The target is ALKBH2, a DNA oxidative demethylase from the spider Araneus ventricosus. Its binding site centres on an exposed strand edge and a neighbouring hydrophobic patch, bordered by loops that carry aromatic and charged residues.

Target sequence: MPRKIAGFGEDGIQYTFSRKTFVAKPWTPVLRLLKENAETFLPDGQLYNYALVNLYKDGTHSISPHKDDEKDLDPLSPIVSFSFGVERKIIFRRKGYKKIEINLEHGSTLVMKPPTNNFWTHEIPKQKNVVDARINVTFRTILM

The starting design is a 64-residue minibinder: MKTIEIPLNDNAKKIAEDIYKKVLKEKKEPLYVEYIDKKGKRIIYIVFAKIGGKPYLIKFIPVN

Structure prediction before any mutation:
């Protein structure tokens, strides 16, 4: 089981994952607070309109190497990710470069600025010794 | 790839921003990632290529 996901965003926003399209649920009060915090990393006047919530039940849940480079995403917008719960490792990879590993601690924020997603993949590998859950909230700007 | 660690003082913050502006303008700096822990301490990871074709990882680390 790779992980469980839920999408939240502005009215009418949809996202597609694994060939399934999800209509975004309305923002909750907690997600609005996180959205406002995430927006402090954007250039003045820019806003996020979409958040993906990921639940990693334990170390058997993972995400394979990928880029966040879908056509619908604004390529000039940073991606801001908040982590809660157990620590998990993220790995950035590019052919010909040594990998970069970052431990995503509870309460941490990861900011991926352009053009990172054009050149580097990232993944959260399985971690056998992890028995507790992690929740990730990732903010993105969907082009309309 | 060689790693260079730099304390993130005020001058280093300006340097990191100047590097990022070059990444956007020239499309030569392939990675820019920030990590901020629960205490607000920040690490900036920058990878660039093209000083003699060799890549470097620059880490700006908290000054504590």
């Amino acid at each position: 089981m790779p992980r469980k996901i839920a999408g939240f965003g502005e009215d009418g926003i949809q996202y597609t994952f694994s060939r399934k399209t999800f209509v975004a649920k309305p923002w909750t009060p907690v997600l609005r607070l996180l959205k406002e915090n995430a927006e402090t990393f954007l250039p003045d006047g820019q806003l996020y309109n979409y958040a993906l919530v990921n639940l990693y039940k334990d170390g058997t849940h993972s995400i394979s190497p990928h880029k966040d480079d879908e056509k619908d995403l604004d390529p000039l917008s940073p991606i801001v990710s908040f982590s809660f719960g157990v620590e998990r490792k993220i790995i950035f990879r590019r052919k010909g470069y040594k990998k970069i590993e970052i431990n995503l601690e509870h309460g941490s924020t990861l900011v991926m600025k352009p053009p990172t997603n054009n050149f580097w993949t990232h993944e959260i590998p399985k971690q056998k010794n992890v028995v507790d859950a992690r929740i990730n909230v990732t903010f993105r700007t969907i082009l309309m | 790839m060689k790693t260079i660690e730099i304390p993130l003082n005020d001058n280093a913050k300006k340097i990191a921003e100047d590097i990022y502006k070059k990444v956007l303008k020239e499309k030569k700096e392939p990675l820019y990632v920030e990590y901020i822990d629960k205490k607000g301490k920040r690490i900036i990871y920058i990878v660039f290529a093209k000083i003699g074709g060799k890549p470097y990882l620059i880490k700006f680390i908290p000054v504590n």

The binder's second strand pairs with the target backbone at T109, V111 and K113. Each candidate makes replacements in the parent, the best design so far. All structures and outcomes are computed rather than measured, with each effect judged by comparing scores of predicted interfaces.

## Candidate 1: Y32F/P55L

Binder Y32 lies against target K113 and forms backbone hydrogen bonds to K113 and T116, while binder P55 rests on target Y97. The candidate is far inferior by the score. It yields no reliable binding arrangement, so the lost hydroxyl cannot be weighed against the lost proline.

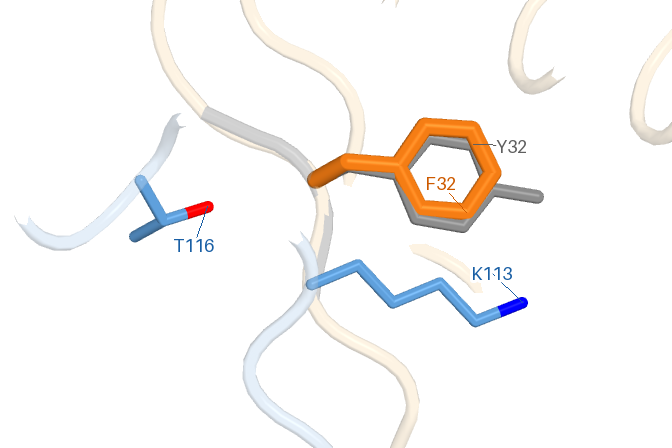
Y32F beside target K113 and T116, with the old side chain gray, the new one orange and target residues blue. Throughout, dashed lines are the polar contacts of just the one model drawn; the discussion ignores those that don't recur across predictions.

## Candidate 2: T3E

T3, on the binder's first strand, has no consistent target contact. By the score, glutamate is superior, and this becomes the parent. E3 forms a salt bridge with target K98, which probably explains the gain, even though the bridge from binder E34 to target K113 disappears.

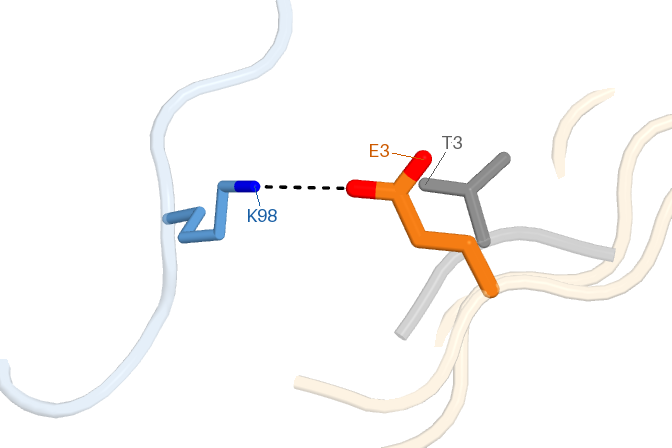
T3E with target K98.

## Candidate 3: Y35L/F48K

Binder Y35 sits among target I102, L104, S108 and L110 and hydrogen-bonds to N103 and E105. Binder F48 only grazes target Y97. This pair proves far inferior by the score, and the binder cannot be placed with confidence. Leucine cannot supply tyrosine's side-chain hydrogen bonds, but lysine at 48 might also disturb the binder's fold.

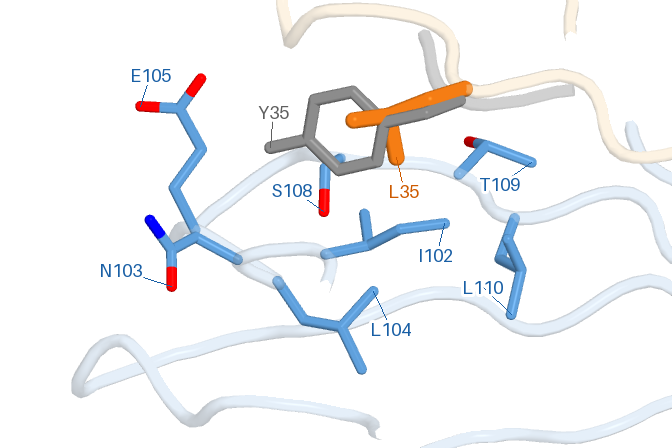
Y35L among target I102, N103, L104, E105, S108, T109 and L110.

## Candidate 4: E3M/L31K/I36F

In the parent, E3 pairs with target K98, L31 nestles against target F92, T116 and W120, and I36 meets target F41 and T109. The score marks the candidate as far inferior, and its position on the target is uncertain. Lysine in an aromatic pocket is a plausible cause, though losing E3's charge or enlarging residue 36 could contribute.

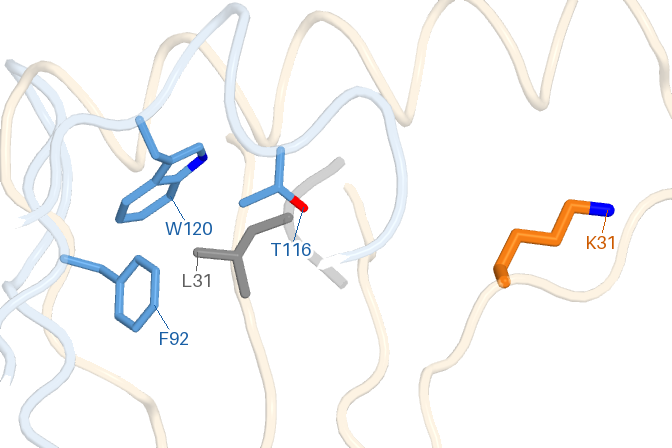
L31K, laid onto the parent's pose, with target F92, T116 and W120.

## Candidate 5: L31V

Here binder L31, which touches target F92, T116 and W120, changes alone. Valine is far inferior by the score. It keeps T116 and W120 but no longer reaches F92, suggesting that this pocket needs length as well as hydrophobicity.

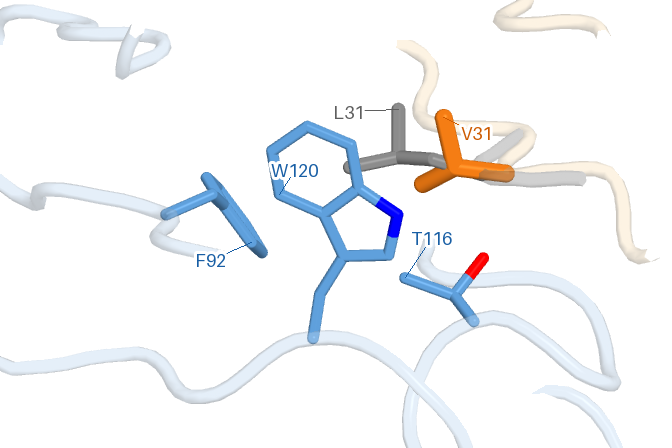
L31V with target F92, T116 and W120.

## Candidate 6: Y32D

Binder Y32 leans on target K113 while its backbone bonds to K113 and T116. The result is inferior by a wide margin. D32 keeps these contacts and binder E34 regains its bridge to K113, but binder Y20 and L24 stop packing against target K113 and P115, respectively. The ring may help seat the binder's helix against the target.

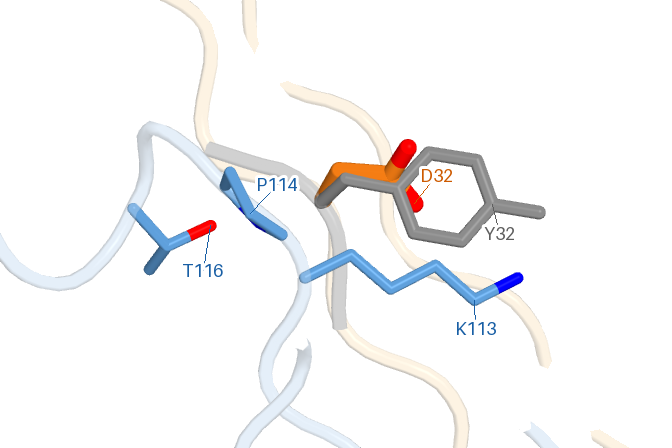
Y32D near target K113, P114 and T116.

## Candidate 7: R42K

R42, on the binder's third strand, just brushes target F41. Lysine comes out superior by the score and is carried forward. K42 keeps the positive charge but has no lasting target contact, so the contacts do not explain the gain.

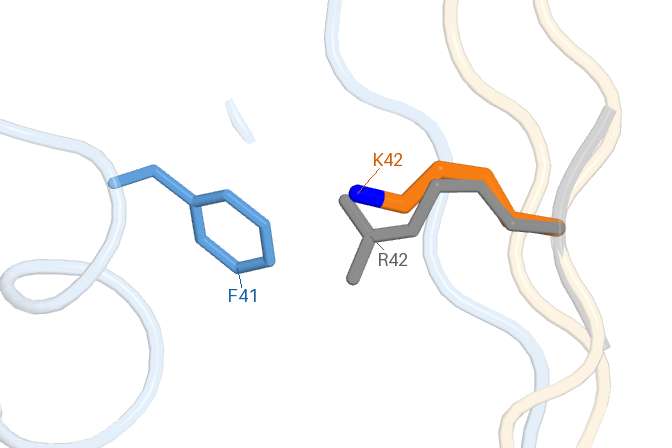
R42K near target F41.

## Candidate 8: E3N/L24P/E34D

Binder E3 bridges to target K98, helical L24 touches target P115, and E34 pairs backbones with target V111. Together the replacements are far inferior by the score. N3 and P24 lose their contacts, while D34 keeps the pairing and adds a salt bridge to target K113. The lost K98 bridge and a helix-distorting proline are both reasonable suspects.

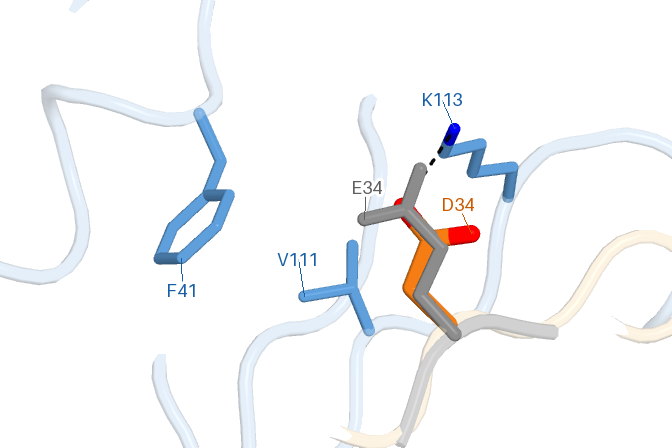
E34D with target F41, V111 and K113.

## Candidate 9: A49E

A49, on the binder's third strand, makes only glancing contact with target Y97. The candidate is inferior by the score. E49 still only skims Y97, so it may bring a charge to the interface rim without a compensating bond.

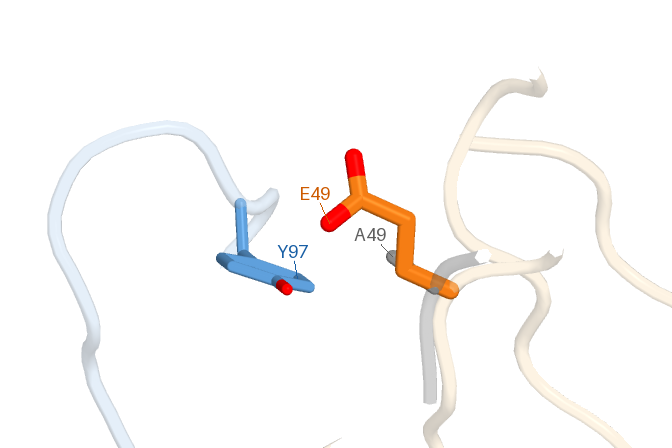
A49E beside target Y97.

## Candidate 10: A12G/I43T

Neither A12 in the binder's helix nor I43 in its third strand regularly touches the target. The score rates this pair superior, making it the parent. The new residues make no regular contact either. An indirect effect on the binder's shape is possible, but neither replacement can be singled out.

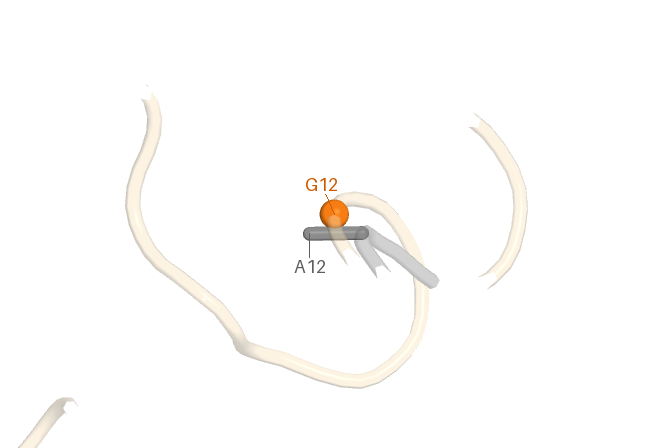
A12G, with no target residue close enough to draw.

## Candidate 11: A49E

The same replacement returns in the new parent, where A49 still grazes target Y97. It is again inferior by the score. This time E49 hydrogen-bonds to Y97, and nearby packing shifts: target I100 loses binder L31 and gains V47 and L57, while binder L24 leaves target P115. These shifts may offset the new bond.

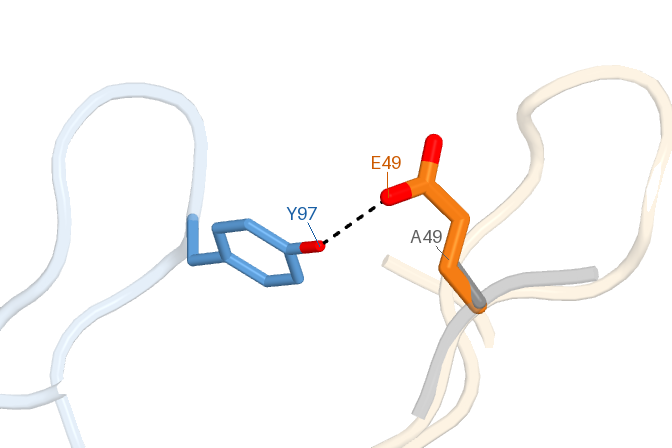
A49E with target Y97.

## Candidate 12: D10K

D10, in the binder's helix, has no stable partner on the target. Reversing its charge gives an inferior candidate by the score. K10 has no partner either, yet contacts rearrange around binder E29 and P30, and binder L24 loses target P115. The effect is presumably indirect.

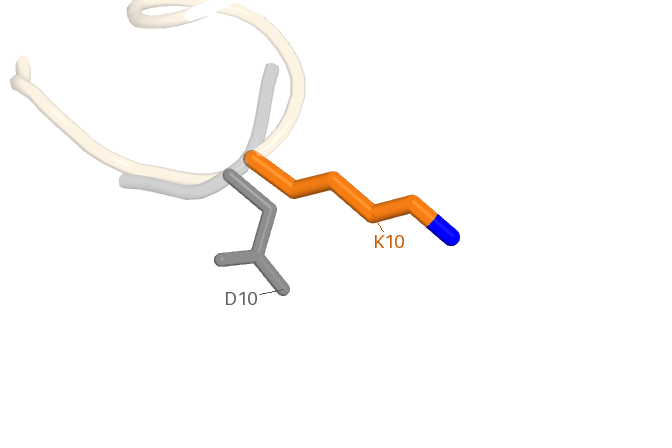
D10K, with no target residue within drawing range.

## Candidate 13: E3P

Binder E3 holds the salt bridge to target K98. By the score, proline is inferior. The bridge vanishes, as does the packing of binder M1 against K98. Since threonine also trails glutamate here, the charge pair likely matters, and proline may additionally distort the strand.

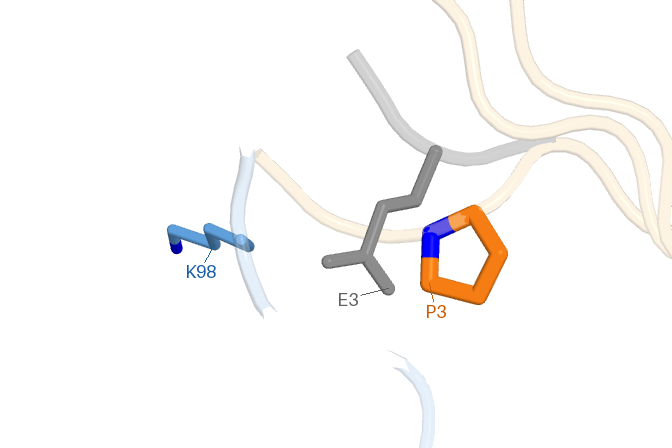
E3P with target K98.

## Candidate 14: K28Q/A49E/K50G

Binder K28, in a loop, and K50, in the third strand, lack persistent target contacts, and A49 skims target Y97. This combination is superior by the score and becomes the parent. E49 hydrogen-bonds to Y97, Q28 brushes target P115, and binder E29 and V33 gain packing against target R94 and M112, respectively.

A49E alone is inferior in the same parent despite forming that bond, so its companions evidently matter. Removing the lysines may help accommodate E49, or may help independently of it.

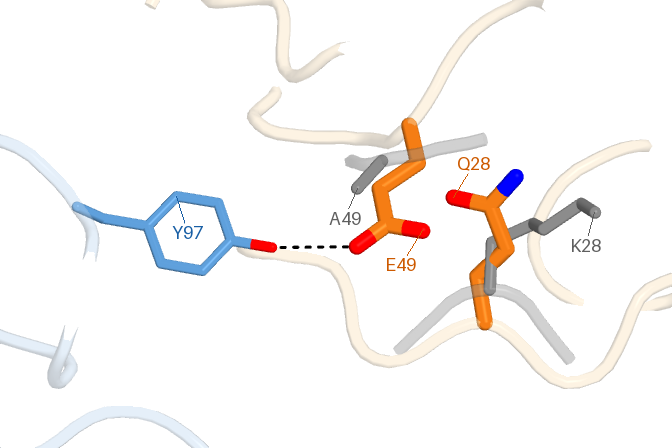
A49E and K28Q, with target Y97.

## Candidate 15: Y32K/Y45L/P55K

Binder Y32 lies along target K113, Y45 covers target I100 and I102, and P55 meets target Y97. The outcome is far inferior by the score. K32 keeps its backbone bonds but loses the K113 packing, L45 scarcely reaches the isoleucines, and binder Y20 lets go of target K113 and P114. New contacts, including one from K55 to target G96, do not compensate. Lost aromatic packing is a likely cause, though the replacements cannot be separated.

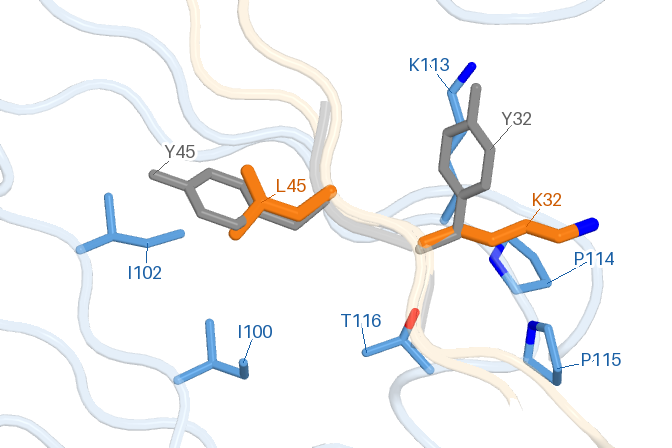
Y32K and Y45L with target I100, I102, K113, P114, P115 and T116.

## Candidate 16: L31I

Binder L31 now contacts target F92, I100, T116 and W120. Its isomer is inferior by the score. I31 touches the same residues, but the hydrogen bond from binder E49 to target Y97 is lost. Isoleucine, like valine, branches next to the backbone, a shape that may suit this pocket less well.

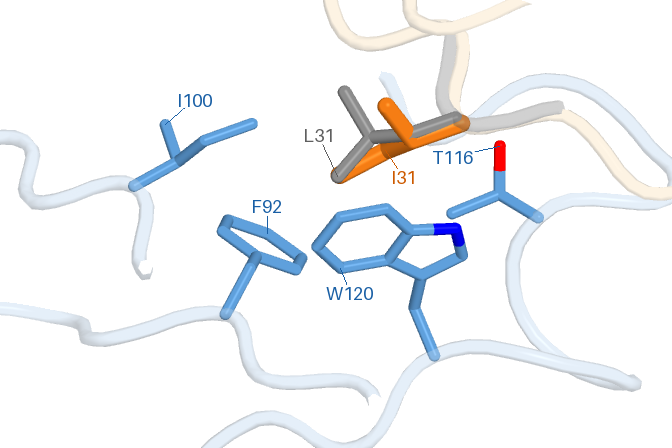
L31I among target F92, I100, T116 and W120.

## The resulting design

Candidate 14 is the overall best. It carries T3E/A12G/K28Q/R42K/I43T/A49E/K50G, is far superior to the start by the score, and has a confidently predicted interface.

Final sequence: MKEIEIPLNDNGKKIAEDIYKKVLKEKQEPLYVEYIDKKGKKTIYIVFEGIGGKPYLIKFIPVN

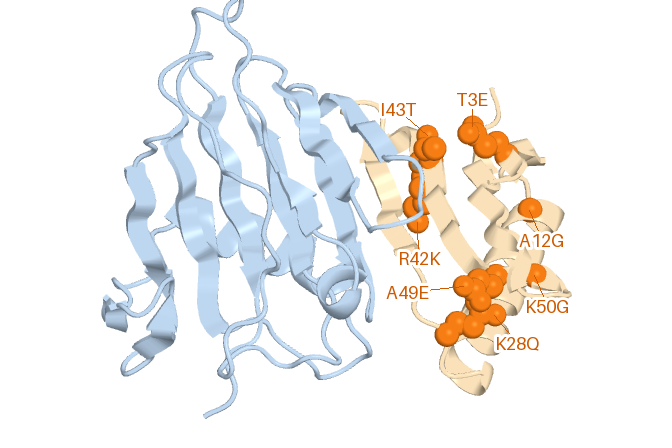
The final complex, with the target pale blue, the binder pale orange and side chains that differ from the start as orange spheres.

The predictions favor a binder whose second strand pairs with target T109, V111 and K113 through the backbones of positions 36, 34 and 32. Along that strand, they prefer leucine at 31 for the target's F92 and W120 pocket, and tyrosine at 32 beside target K113. The best design also keeps V33, Y35 and Y45 over the hydrophobic patch, with Y35 adding hydrogen bonds, although none of these is tested alone.

At the rim, the predictions favor glutamate at binder position 3, opposite target K98. Glutamate at 49 appears in a superior candidate only alongside K28Q/K50G. They disfavor valine or isoleucine at 31, aspartate at 32 and proline at 3. On the weaker evidence of combined replacements, they also argue against putting a charge at 31, placing proline in the helix or giving up the interface tyrosines.